# Substitutions in a minibinder against an Arabidopsis SWIRM domain

A phenylalanine in a loop sits amid valine, leucine and tryptophan side chains on the target, the SWIRM domain of *Arabidopsis thaliana* lysine-specific histone demethylase 1 homolog 1. All structures and binding effects here are computed, not measured.

Target sequence: GKEVDSEALIAMSVGFPVYSLTEEEIEANVVSIIGGKDQANYIVVRNHIIALWRSNVSNWLTRDHALESIRAEHKTLVDTAYNFLLEHGYINFGLAPVIKEA

Starting 79-residue binder: SILEALREQYEGDEVAKEIIKLLKARGMEPEPFLLALAGMRQEEESRRRARPQLRRLARRLGIEDYEEFEEQLERLARQ

That phenylalanine, target F93, initially meets L35 in the binder's helix 3 and Q53 in its helix 4. Substitutions always refer to the binder, and each variant is built from and compared with the running best, at first the starting design.

## 1. L35A/P52R/Q53F

What follows from trimming a helix 3 leucine while enlarging two helix 4 residues?

Result: A large predicted loss. Originally, L35 touches target V57, F93 and L95, while binder P52 meets target G89 and binder Q53 meets target F93. The variant cannot be placed reliably. Alanine may leave a hydrophobic gap, but the three effects are inseparable.

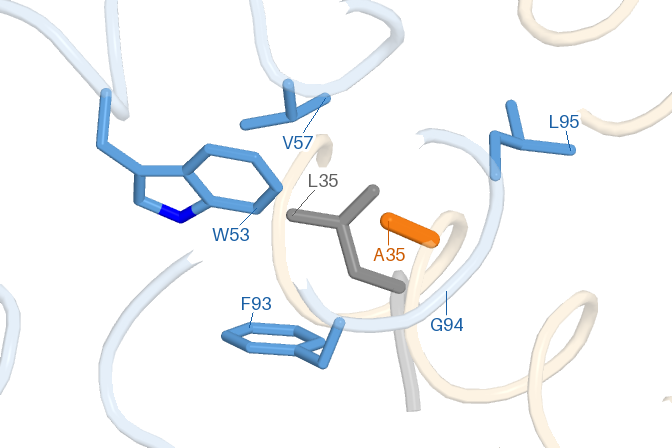
L35A, with the old side chain gray, the new one orange, and target W53, V57, F93 and L95 blue. The close-ups each come from a single predicted structure, whose polar contacts are dashed; the text follows the consensus of the predictions, so the two can differ.

## 2. P32Y/E45Y

How do tyrosines fare in helices 3 and 4?

Result: They are expected to reduce affinity sharply. Binder P32 and E45 rest against target V14 and V98, respectively, but with tyrosines no dependable binding arrangement emerges. Either ring might be too bulky.

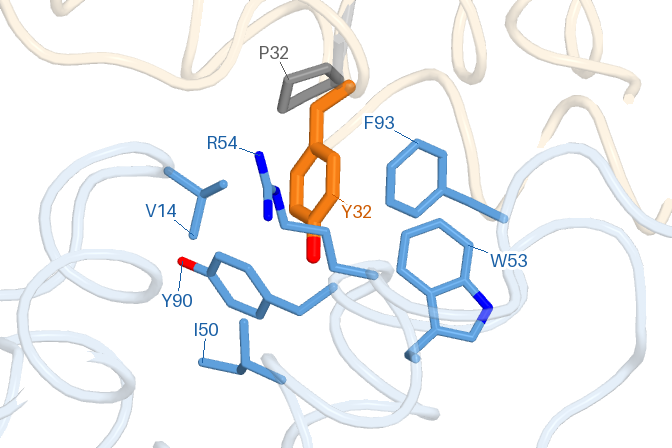
P32Y beside target V14, W53, R54 and F93.

## 3. Q42E/Q53M/R60W

What happens with an acidic loop residue and a more hydrophobic helix 4?

Result: Binding is predicted to strengthen, and all three substitutions carry forward. M53 keeps target F93 and adds target Y90. Where R60 only grazed target G15, binder W60 lies against target V14 and G15. E42 gives up glutamine's faint contacts. Added nonpolar coverage plausibly explains the gain, though no substitution is isolated.

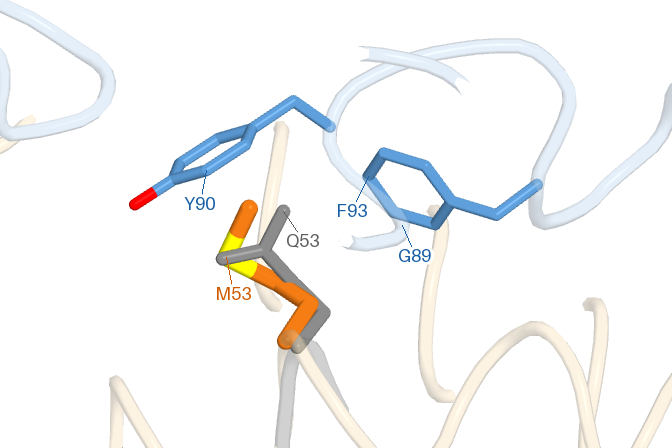
Q53M with target G89, Y90 and F93.

## 4. P32L

Does exchanging proline for leucine in helix 3 matter?

Result: Predicted affinity is essentially unchanged, so proline stays. Both side chains contact target V14. Binder E29 gains a salt bridge to target R54, while binder L35 loses target W53 and binder W60 loses target V14, so the shifts may cancel.

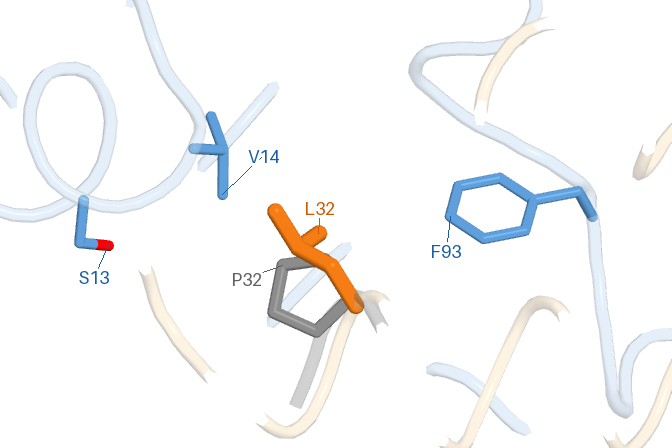
P32L near target S13, V14 and F93.

## 5. M28R/S46D

What do a loop arginine and a helix 4 aspartate do?

Result: A slight predicted gain makes this the running best. Unlike M28, which has no stable partner, R28 brushes target residues M12 through G15. D46 loses serine's marginal contact with target V98, and binder I2 picks up target L95. These small shifts single out no cause.

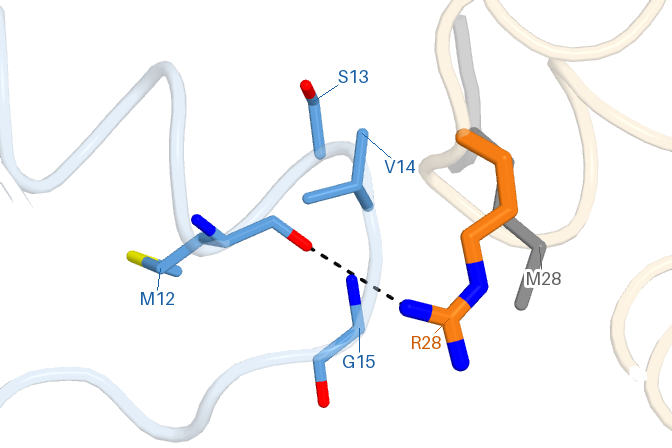
M28R alongside target M12, S13, V14 and G15.

## 6. L35Y/A36W

How does helix 3 respond to adjacent aromatic residues?

Result: The pair is predicted to weaken binding greatly. L35 nestles among target W53, V57 and F93, and binder A36 skims that same phenylalanine. With the larger rings the binder's placement becomes uncertain, suggesting crowding.

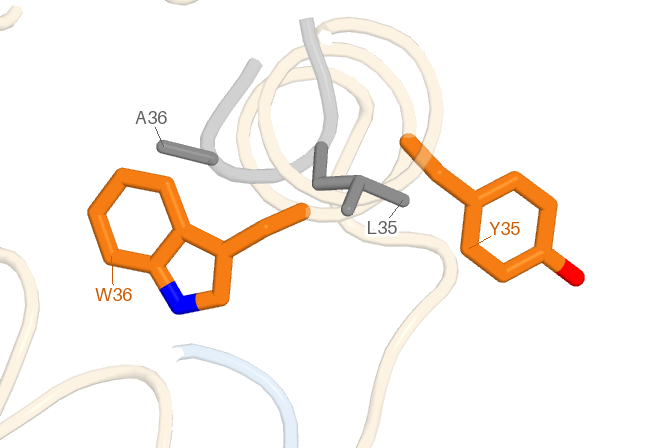
L35Y/A36W, with the old binder overlaid on the new pose and no target residue near enough to draw.

## 7. E29D/P52Q

What comes of shortening a loop acid and placing glutamine in helix 4?

Result: Affinity is expected to fall steeply. Where E29 simply touched target S13, D29 forms a backbone hydrogen bond with it and a salt bridge with target R54. Q52 keeps proline's neighbours and adds hydrogen bonds to the target backbone at E87 and G89. Although binder L35 loses target W53, the contacts do not explain so large a loss.

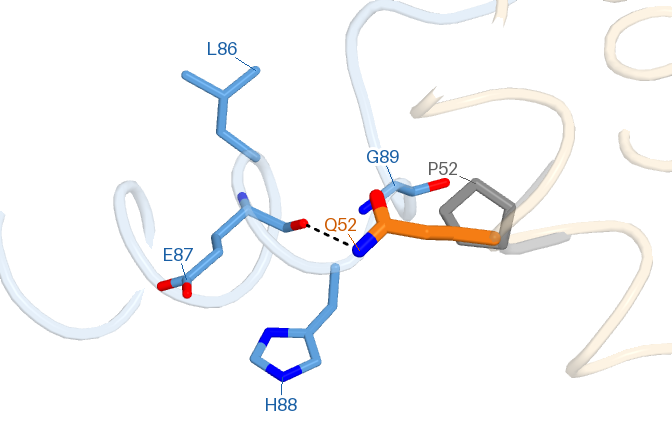
P52Q with target L86, E87, H88 and G89.

## 8. I2H/P52Q

What if that glutamine is paired with histidine in helix 1?

Result: No clear change in binding is predicted, and neither substitution is kept. H2 retains isoleucine's contacts with target S58 and L95 and hydrogen-bonds to the target backbone at G94 and A96. Q52 again bonds to target E87 and G89. The new bonds may only repay the cost of displacing water.

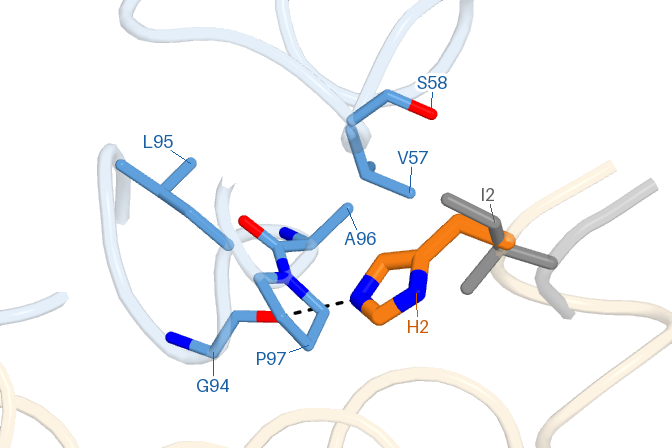
I2H among target V57, S58, G94, L95 and A96.

## 9. L6F/R28N/R49Q

What is the effect of enlarging a helix 1 leucine and turning two arginines into amides?

Result: The predicted loss is large. Beforehand, L6 touches target L95, binder R28 skirts the target's M12 region, and binder R49 lies along target W60, N92 and F93. Afterwards no trustworthy complex is modelled. Losing the long R49 side chain is one possible cause.

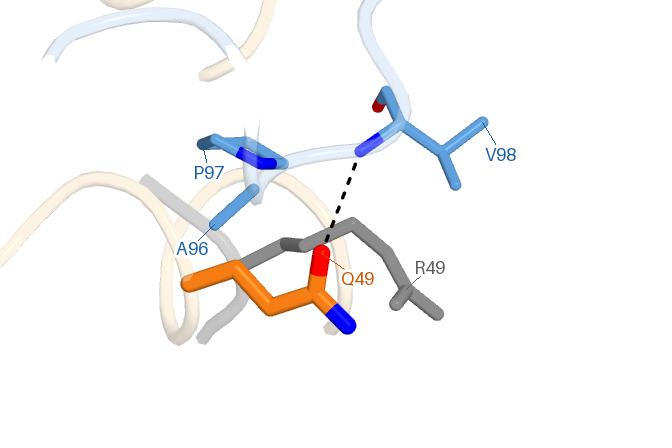
R49Q near target A96, P97 and V98, with the old binder overlaid on the new pose.

## 10. P32L

How does this leucine fare with M28R/S46D present?

Result: It is now expected to enhance affinity and joins the running best. L32 meets target V14 as proline did, while binder E29 gains a backbone hydrogen bond with target S13. Removing proline may let the neighbouring loop settle, but given variant 4, the benefit seems to depend on the surrounding sequence.

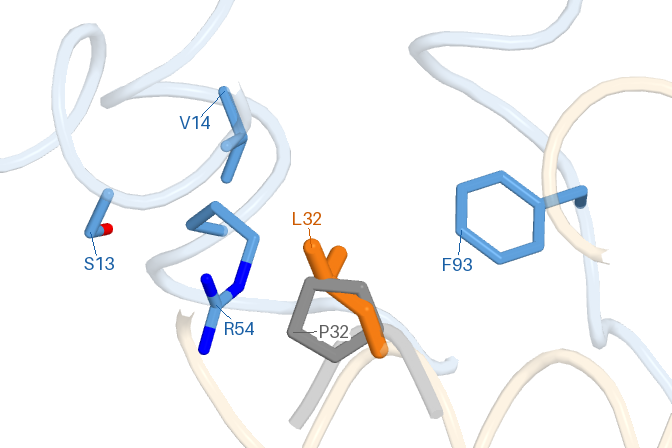
P32L with target S13, V14, R54 and F93.

## 11. G39L

What happens when a helix 3 glycine acquires a side chain?

Result: This substitution alone is predicted to weaken binding severely. G39 sits just within reach of target G94, and leucine leaves the binding geometry unresolved. The helix probably passes too close to the target loop to admit it.

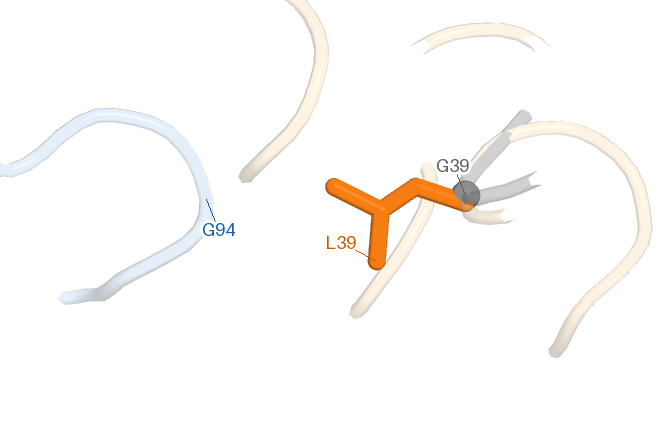
G39L beside target G94, with the old binder overlaid on the new pose.

## 12. E29D/P52M

How does the shorter loop acid combine with methionine in helix 4?

Result: Predicted binding holds about level, and the running best stands. D29 keeps the backbone bond to target S13 and makes a salt bridge with target R54. M52 retains target H88 but loses target G89, and binder L35 loses target W53, perhaps offsetting the new charge pair.

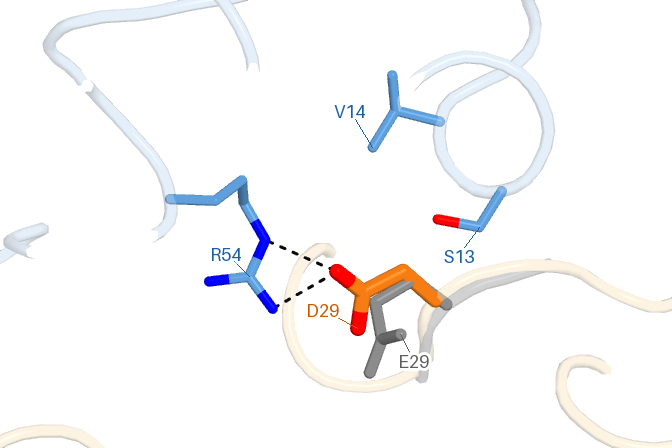
E29D facing target S13, V14 and R54.

## 13. L32V/L35I

Are other branched hydrophobic residues interchangeable with these helix 3 leucines?

Result: The exchange is expected to reduce affinity greatly. The leucines cover target V14, W53, V57 and F93, whereas their replacements yield no convincing fit. Valine and isoleucine branch nearer the backbone, which may spoil both their reach and the helix's stability.

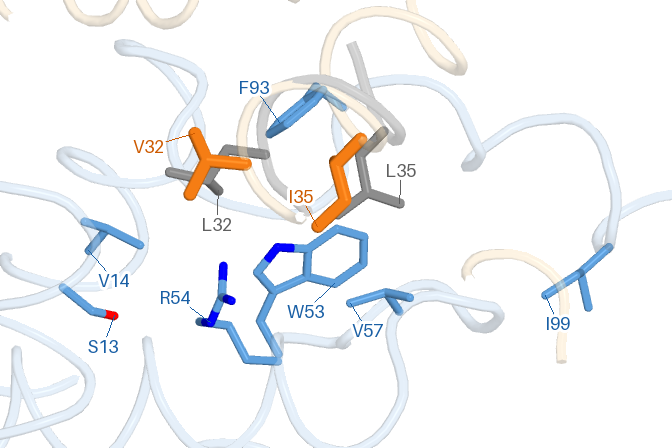
L32V/L35I with target V14, W53, V57 and F93.

## 14. I2L/E29I

What follows from leucine in helix 1 and a nonpolar residue in the loop?

Result: Binding is predicted to weaken markedly. I29 still touches target S13 and R54 but lacks glutamate's charge and its backbone bond to the serine. L2 trades target S58 and I99 for V57. Binder R28 loses its hydrogen bond to target M12, and binder E31 its salt bridge to target R54, suggesting a disrupted polar network.

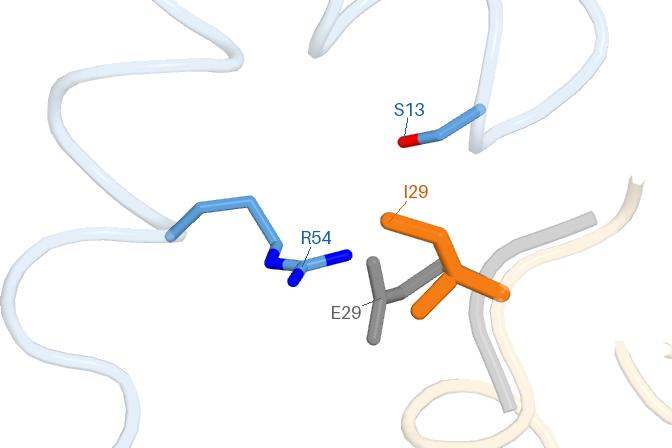
E29I next to target S13 and R54.

## 15. A5F

Does a phenylalanine in helix 1 make a difference?

Result: Expected affinity hardly moves, and alanine remains. Neither residue contacts the target consistently, so despite some shifts elsewhere, the ring probably has little to engage.

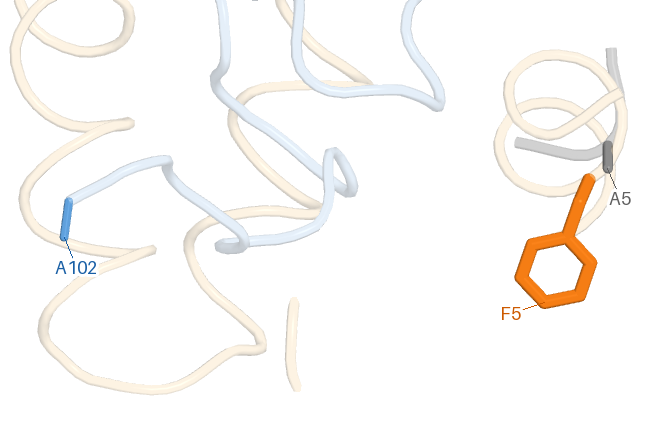
A5F with target A102.

## 16. I2M/E29Y/R56Q

What happens when two charged residues become neutral alongside a helix 1 methionine?

Result: A large loss is predicted, with no reliable placement of the binder. Previously, I2 touches target S58 and I99, and binder E29 meets target S13 and R54. In helix 4, R56 forms a salt bridge with target E24 and hydrogen bonds with target Y90 and the H88 backbone. Glutamine is unlikely to reproduce that network, although the other substitutions may contribute.

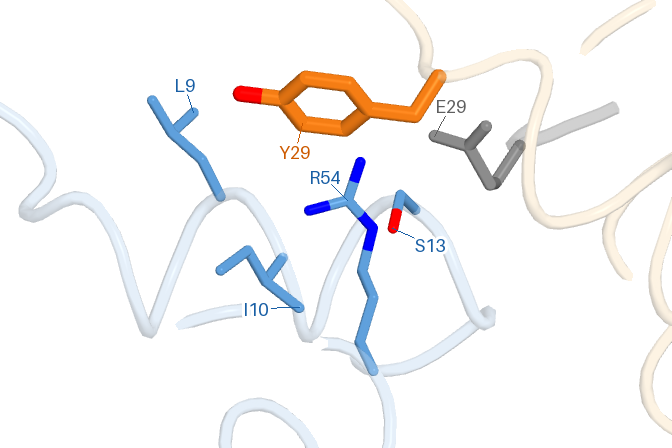
E29Y near target L9, I10, S13 and R54.

## 17. L32Y/R49P

How do tyrosine in helix 3 and proline in helix 4 affect binding?

Result: Modelled affinity drops heavily. L32 covers target V14, and binder R49 spans target W60, N92 and F93; the variant's orientation is doubtful. Proline may distort helix 4, and tyrosine may crowd its site, a possibility shared with variant 2.

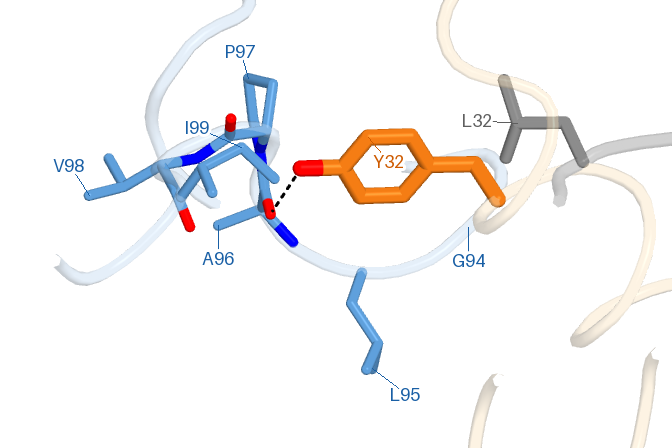
L32Y beside target G94 through I99, with the old binder overlaid on the new pose.

## 18. A25E/E29D

What does a helix 2 glutamate do together with the shorter loop acid?

Result: The pair is predicted to strengthen binding and is kept. D29 preserves the backbone bond to target S13 and turns a simple contact with target R54 into a salt bridge. Neither A25 nor E25 has a lasting target contact. The same bridge appears without a gain in variants 7 and 12, so it cannot take sole credit.

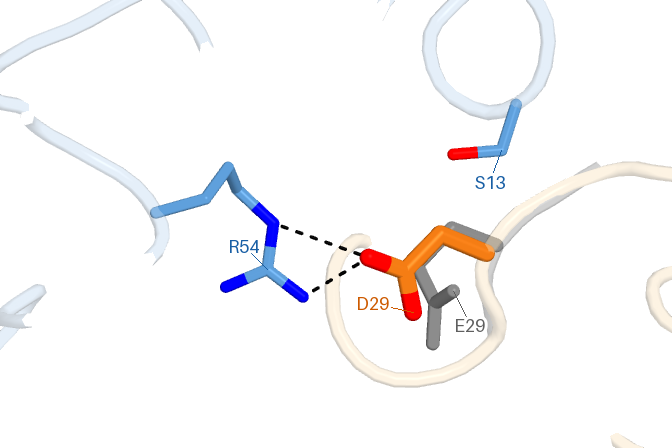
E29D with target S13 and R54.

## What the target wants

Variant 18 is the overall best, a large predicted gain over the start with a confidently modelled interface. It carries A25E/M28R/E29D/P32L/Q42E/S46D/Q53M/R60W.

Final sequence: SILEALREQYEGDEVAKEIIKLLKERGRDPELFLLALAGMREEEEDRRRARPMLRRLARWLGIEDYEEFEEQLERLARQ

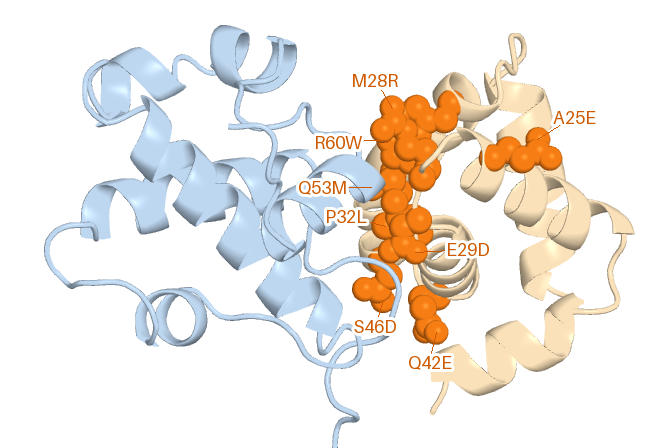
The final complex, with the target pale blue, the binder pale orange and substituted side chains as orange spheres.

The predictions favor a closely fitted hydrophobic centre: binder L35 against target W53, V57, F93 and L95, binder M53 against target F93, and binder L32 and W60 around target V14.

Around it, they favor long arginines in helix 4, with R49 along target W60, N92 and F93, and binder R56 engaging target E24, H88 and Y90. Acidic binder residues D29 and E31 pair with target R54, while the binder loop hydrogen-bonds to target M12 and S13.

They disfavor leucine at binder position 39. On the less direct evidence of combined substitutions, they also argue against reshaping L35, putting tyrosine at 32, removing the acid at 29, or replacing R49 or R56. Extra hydrogen bonds alone do not ensure a predicted gain.